Q: The target is a bZIP transcription factor from Phytophthora: MALNVTDGNLRGVEALLENWRVFSLSFDNVHVELEHLHKAAEGSLIATTTTSVTISENTLQRLFPHLNSDGKGGVEGGEWSDLAKKLLGQCLVMRGSVRFDWDGTMERVVDMFSQLDMLSPMLRVLGSLEDVSFVFEKALISPDGRLNLHVEGGFRSNIRSR

The starting design is a 67-residue minibinder: MKKTFEEIKREVREAIREEEERRGGKPLDPEEKAAVMIRLLQKRYDFGELMELLIEFLGDEPPEFFS

The predicted pose of the binder on its target:
Amino acid sequence: MALNVTDGNLRGVEALLENWRVFSLSFDNVHVELEHLHKAAEGSLIATTTTSVTISENTLQRLFPHLNSDGKGGVEGGEWSDLAKKLLGQCLVMRGSVRFDWDGTMERVVDMFSQLDMLSPMLRVLGSLEDVSFVFEKALISPDGRLNLHVEGGFRSNIRSR
Amino acid sequence: MKKTFEEIKREVREAIREEEERRGGKPLDPEEKAAVMIRLLQKRYDFGELMELLIEFLGDEPPEFFS
């Protein structure tokens, strides 16, 4: 029981950093500005951020393959949909945060949580909630910026996001 | 040449002292100290490295840093 909590905290930190690494490779012109650090109740630290990215063909292939007519991001030679063409080249400016959970008894960080607001800038670019819903329905990234990449048996996946 | 965490701590404290001098010697509050630290470190480290540094700062002396 307790080992899973400890591994979860270490794995949570490593998983968050790996998620950032893959995220940064999926977009062009990635920039993160750390805006503010403040202490939250119960000893947690919150870093607030602004993240700017540019949507590229690589972004569409890796994270929004369902917007290509082949459903696989162009692997089989499909064409990008009108929504994908509208997204291509757009700069998304996302507000976000990283929370560090500190445990005073253990005197260390025991967990980290990260989120980005990808929903707001996507709505601004697309102009309707219906289009935003369609873009995210089968995307491999959630509106809060978490990657949902599932690798199983070595196949490239079109994992349905929930 | 890479810097040790102790060297980074000294540089942050020096940057805070310099900012206090610019303000006529008035002490910075914790949020102002954090702002100085962020401004200094963001020039040198990417986001992943910054997160690792923040974890180290918290593990070293978290009450002093933000108290």
């Amino acid at each position: 029981m307790a080992l899973n909590v400890t591994d979860g905290n270490l794995r949570g930190v490593e998983a968050l950093l790996e998620n950032w690494r893959v995220f940064s490779l999926s977009f062009d012109n990635v920039h993160v500005e750390l805006e503010h650090l403040h202490k939250a109740a119960e000893g947690s630290l919150i870093a607030t951020t602004t993240t700017s990215v540019t949507i590229s063909e690589n972004t569409l292939q890796r994270l929004f393959p369902h917007l290509n007519s082949d459903g696989k991001g162009g692997v089989e030679g499909g064409e990008w949909s009108d929504l994908a063409k509208k997204l291509l080249g757009q700069c998304l400016v996302m507000r976000g945060s990283v929370r560090f959970d500190w445990d005073g008894t253990m005197e260390r960080v025991v967990d980290m949580f990260s989120q980005l607001d990808m929903l707001s800038p996507m709505l601004r670019v697309l102009g309707s909630l219906e289009d935003v819903s369609f873009v995210f329905e089968k995307a491999l990234i959630s509106p809060d910026g978490r990657l949902n990449l599932h690798v199983e048996g070595g196949f490239r996946s079109n994992i349905r996001s929930r | 040449m890479k810097k040790t965490f102790e060297e980074i701590k000294r540089e942050v404290r020096e940057a805070i002292r310099e900012e206090e001098e610019r303000r006529g010697g008035k002490p910075l509050d914790p949020e102002e100290k954090a702002a100085v630290m962020i401004r200094l470190l963001q020039k040198r480290y990417d986001f992943g490295e910054l997160m690792e540094l923040l974890i180290e700062f918290l593990g070293d002396e978290p009450p002093e840093f933000f108290s």

Where do they meet?

A: The binder covers a largely hydrophobic patch formed by the target's strands, including Leu34, Leu37, Leu45, Phe100, Trp102 and Val109, and by its helical residues Leu17 and Trp20. The binder contributes Ala34, Ile38 and Gln42 from helix 2, a face of helix 3 running from Phe47 to Leu58, and loop residues Pro62 and Phe66. All structures and binding effects here, however plausible, are computed rather than measured.

Q: Is the L58R mutant predicted to be the better binder?

A: No, it is predicted to be far worse. The binder's Leu58 nestles against target Leu45, Phe100, Trp102 and Val109. A charge may be hard to accommodate there, but the mutant cannot be placed reliably, so its contacts are unknown.

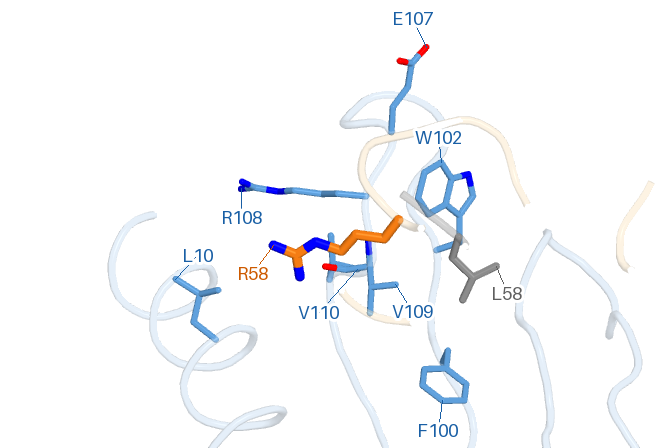
L58R overlaid on the earlier design's pose, with the old side chain gray, the new one orange and target residues, including Phe100, Trp102 and Val109, blue. Here and below, any dashes link polar atoms that lie close in one sampled model; some don't hold up in repeat predictions, and the text doesn't count them.

Q: What does Q42I do to target engagement?

A: It probably weakens it greatly. Gln42, on binder helix 2, lies against target Glu33 and Leu34 and hydrogen-bonds to the Leu34 backbone. Isoleucine's side chain cannot make that bond, which may be why no dependable bound structure emerges.

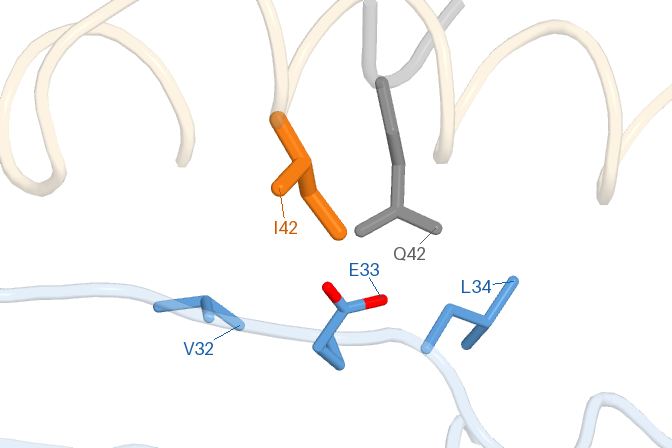
Q42I beside target Val32, Glu33 and Leu34.

Q: Would you estimate that E52V strengthens, weakens or preserves binding?

A: Strengthens, by this estimate, so it becomes the current lead. On binder helix 3, glutamate and valine both rest on target Leu17. A nonpolar side chain presumably suits that greasy neighbour better than a carboxylate does.

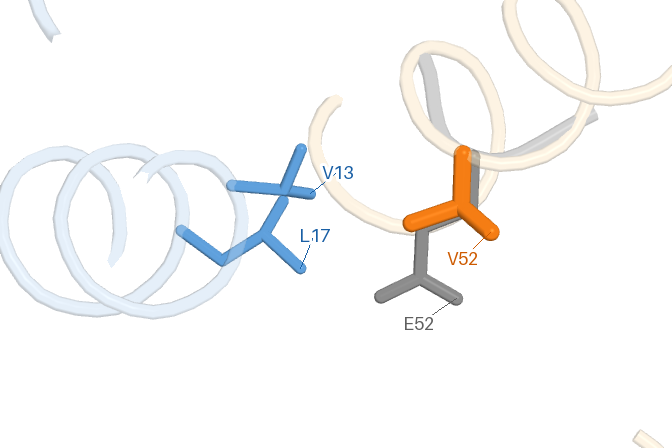
E52V with target Val13 and Leu17.

Q: Where does A34K land relative to the current lead?

A: Below it in the predictions. Like alanine, lysine on binder helix 2 touches target Leu37, and it adds a hydrogen bond to that residue's backbone. Binder Glu31 also gains one to target His36. These added contacts do not explain the decline.

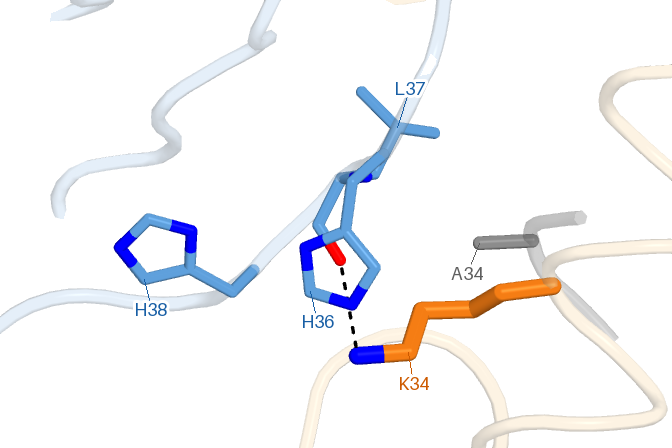
A34K near target His36, Leu37 and His38.

Q: With E52V in place, is L58R predicted to bind better?

A: No, predicted far worse again. The binder gives up a leucine seated against target Leu45, Phe100 and Trp102, and no trustworthy placement results. Val52 evidently does not help it accommodate arginine.

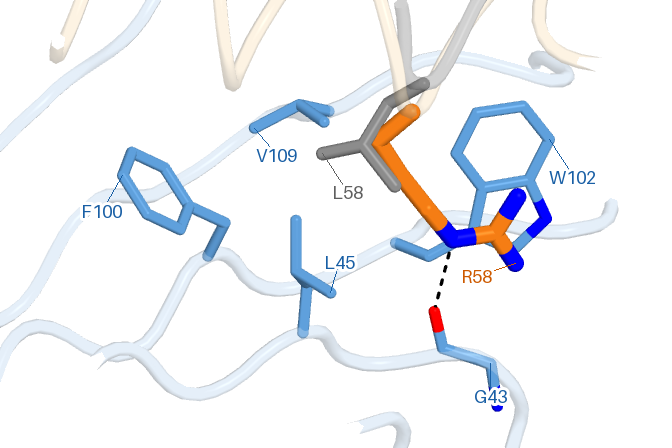
L58R among target Leu45, Phe100, Trp102 and Val109.

Q: Predict the consequence of G59N for engagement.

A: Probably stronger engagement, making E52V/G59N the current lead. Gly59, on binder helix 3, only grazes target Trp102. Asparagine reaches target Arg108 and hydrogen-bonds to the Val109 backbone, plausibly fastening this end of the helix to the strand. Meanwhile, binder Leu58 loses its contact with target Trp102.

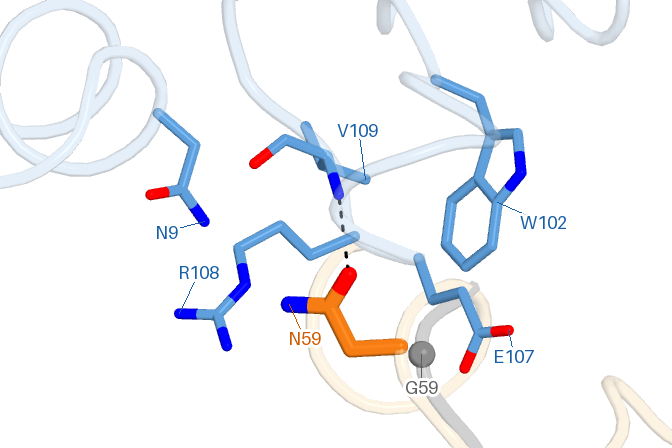
G59N with target Trp102, Arg108 and Val109.

Q: What is your estimate for L58R on top of E52V/G59N?

A: It strengthens predicted binding and is carried forward. Here the binder's leucine contacts target Leu45, Phe100 and Val109. Arginine lies along Leu45, Trp102 and Val109 and hydrogen-bonds to the backbone of target Gly43, a role suited to its hydrocarbon stem and polar tip. Only G59N separates this mutant from the previous L58R mutant, so Asn59 may hold the helix where arginine can fit.

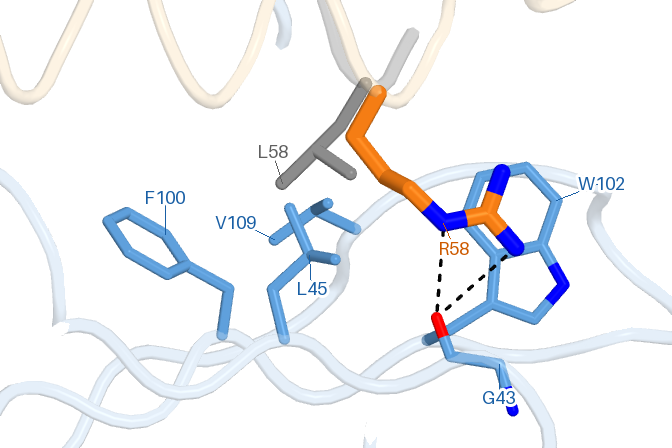
L58R with target Gly43, Leu45, Trp102 and Val109.

Q: How does M51L compare with the current lead?

A: It is predicted to be on par, so methionine stays. On binder helix 3, leucine keeps target Val98 and Phe100 and trades Met112 for Leu17, while binder Phe47 picks up target Thr49. Either hydrophobic side chain seems adequate.

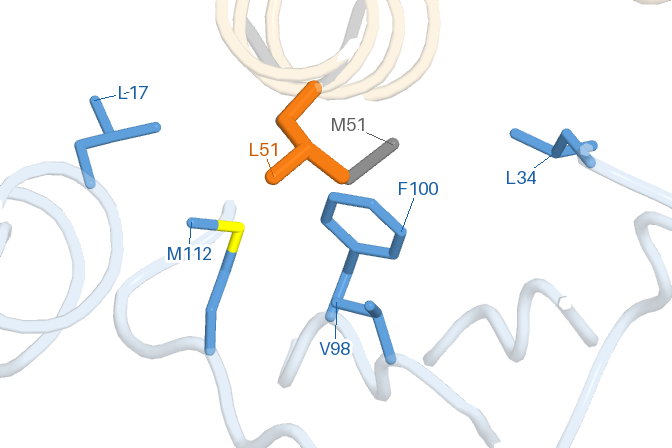
M51L among target Leu17, Val98, Phe100 and Met112.

Q: Is N59Q expected to bind better?

A: No, predicted comparable, and Asn59 stays. Glutamine keeps the contact with target Arg108 and the bond to the Val109 backbone, suggesting that the amide matters more than its exact reach. Binder Phe47 and Met51 gain contact with target Leu34, while binder Arg58 nears the similarly charged target Lys39.

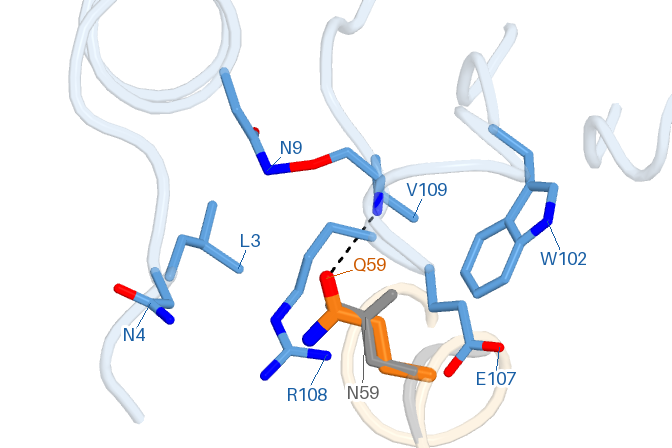
N59Q beside target Trp102, Arg108 and Val109.

Q: How should F66W affect engagement?

A: Probably little change, so it is not adopted. Both rings at this binder loop position cover target Leu37 and Leu45. Tryptophan leans on target Lys39, but the backbone hydrogen bond to that residue disappears. New contacts from binder Tyr45 to target Met1, and from binder Phe47 and Met51 to target Leu34, bring no evident net benefit.

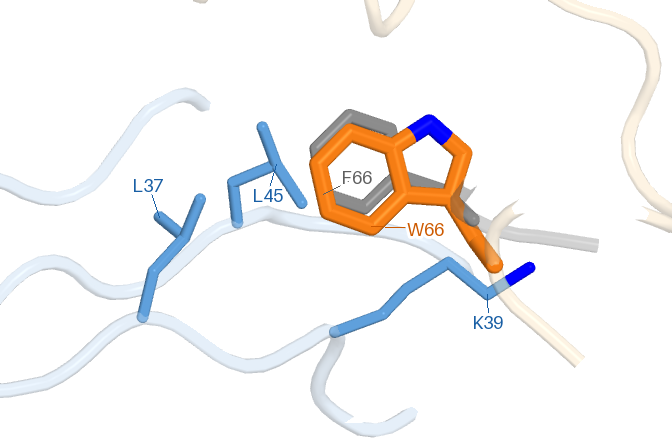
F66W with target Leu37, Lys39 and Leu45.

Q: Does R58T strengthen, weaken or preserve binding?

A: Weakens, by this estimate. The binder's threonine still touches target Leu45, Trp102 and Val109, but the bond to the Gly43 backbone is gone. Arginine's long polar reach therefore seems to be part of its value.

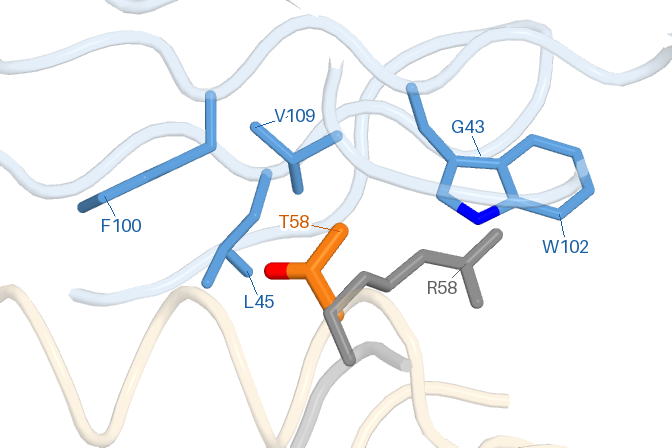
R58T near target Gly43, Leu45, Trp102 and Val109.

Q: Where does E56R stand against the current lead?

A: Level with it, as modelled, so Glu56 remains. This residue on binder helix 3 merely brushes target Met1, Ala2 and Leu3, and arginine finds no lasting partner. Binder Arg58 again approaches target Lys39. Position 56 appears too peripheral for the charge reversal to matter much.

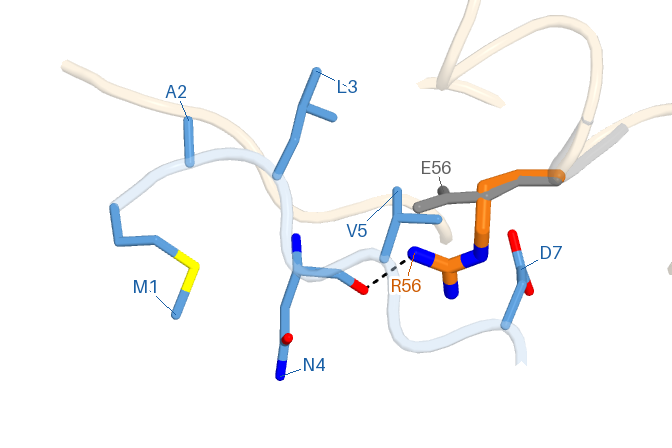
E56R with target Met1, Ala2 and Leu3.

Q: Is A34S predicted to make a better binder?

A: No, predicted comparable, and alanine is retained. Serine keeps the contact with target Leu37, while binder Glu31 hydrogen-bonds to target His36 and binder Arg58 meets the positive target Lys39. Taken with A34K, this suggests that small side chains fit position 34 best.

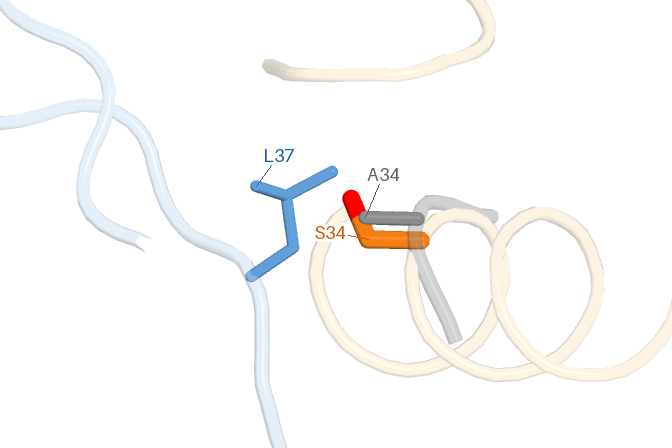
A34S beside target Leu37.

Q: What consequence do you predict for E31W?

A: Probably weaker engagement. Glu31, on binder helix 2, hardly reaches target His38, whereas tryptophan spreads over Leu37, His38 and Lys39. Binder Ile55 also gains target Val13. The contacts give no clear reason for the loss, but covering more surface is apparently not enough.

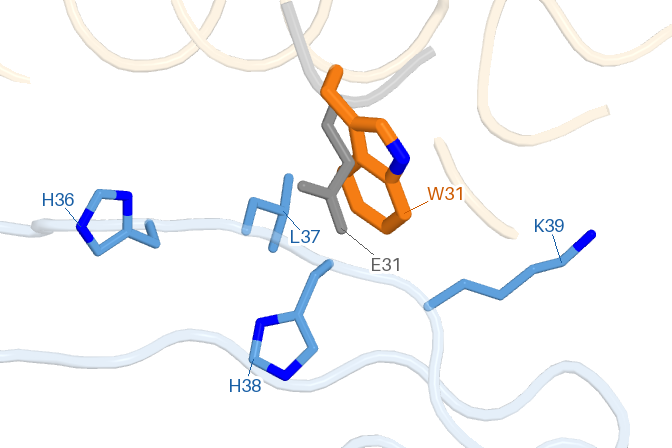
E31W with target Leu37, His38 and Lys39.

Q: What is your best estimate for N59A?

A: It sharply weakens predicted binding. The binder's alanine only skims target Trp102, losing both the Arg108 contact and the Val109 backbone bond. This fits the idea that binder Arg58 needs a neighbouring anchor: it fares well beside asparagine or glutamine, and badly beside glycine or alanine.

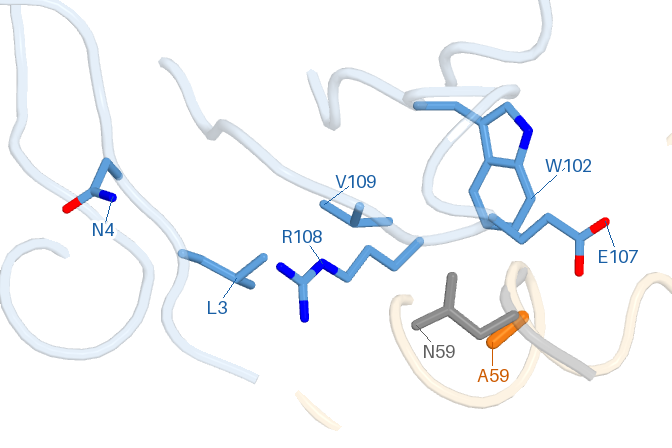
N59A near target Trp102, Arg108 and Val109.

Q: Where does G48P land relative to the current lead?

A: Above it in the predictions, and the mutation is kept. Gly48, early in binder helix 3, scarcely meets target Leu17, while proline sits against target Trp20. Proline pairs well with aromatic rings and is often tolerated in a helix's first turn, so it may add both packing and rigidity. Binder Phe47 and Met51 also gain target Leu34, and binder Arg58 nears target Lys39, but those shifts occur in neutral mutants too.

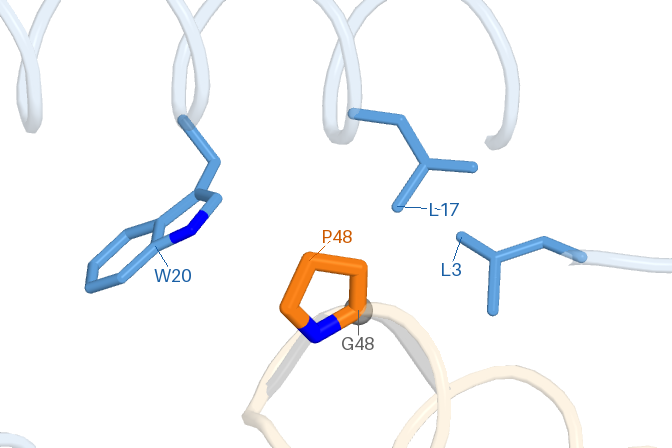
G48P with target Leu3, Leu17 and Trp20.

Q: Which design is best overall?

A: G48P/E52V/L58R/G59N, which has a confidently modelled interface and is predicted to bind far better than the starting design. Its sequence is: MKKTFEEIKREVREAIREEEERRGGKPLDPEEKAAVMIRLLQKRYDFPELMVLLIEFRNDEPPEFFS

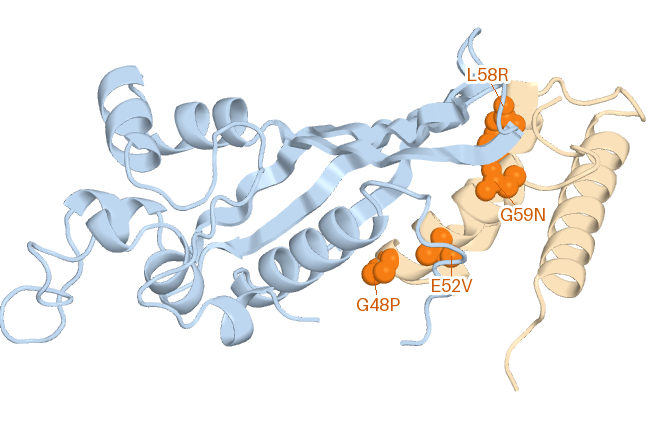
The whole final complex, with the target pale blue, the binder pale orange and the side chains changed by G48P/E52V/L58R/G59N as orange spheres.

Q: What does this target want from a binder?

A: The predictions favor a hydrophobic centre edged by hydrogen bonds to the target's backbone. Binder Ile38, Phe47, Leu50, Met51, Leu54 and Ile55 form that centre around target Leu34, Leu37 and Phe100, although only position 51 is varied, and it accepts leucine too. Around it, the binder does well with a small residue at 34, proline at 48, an aromatic ring at 66 and nonpolar valine at 52, which ends up against target Leu3.

The favored polar anchors are binder Gln42, Arg58 and an amide at 59, bonding to the backbones of target Leu34, Gly43 and Val109 respectively. The predictions argue against isoleucine at 42, lysine at 34, tryptophan at 31 and shortening Arg58 to threonine. They also warn against judging binder positions 58 and 59 separately, since arginine is favored only with the amide beside it.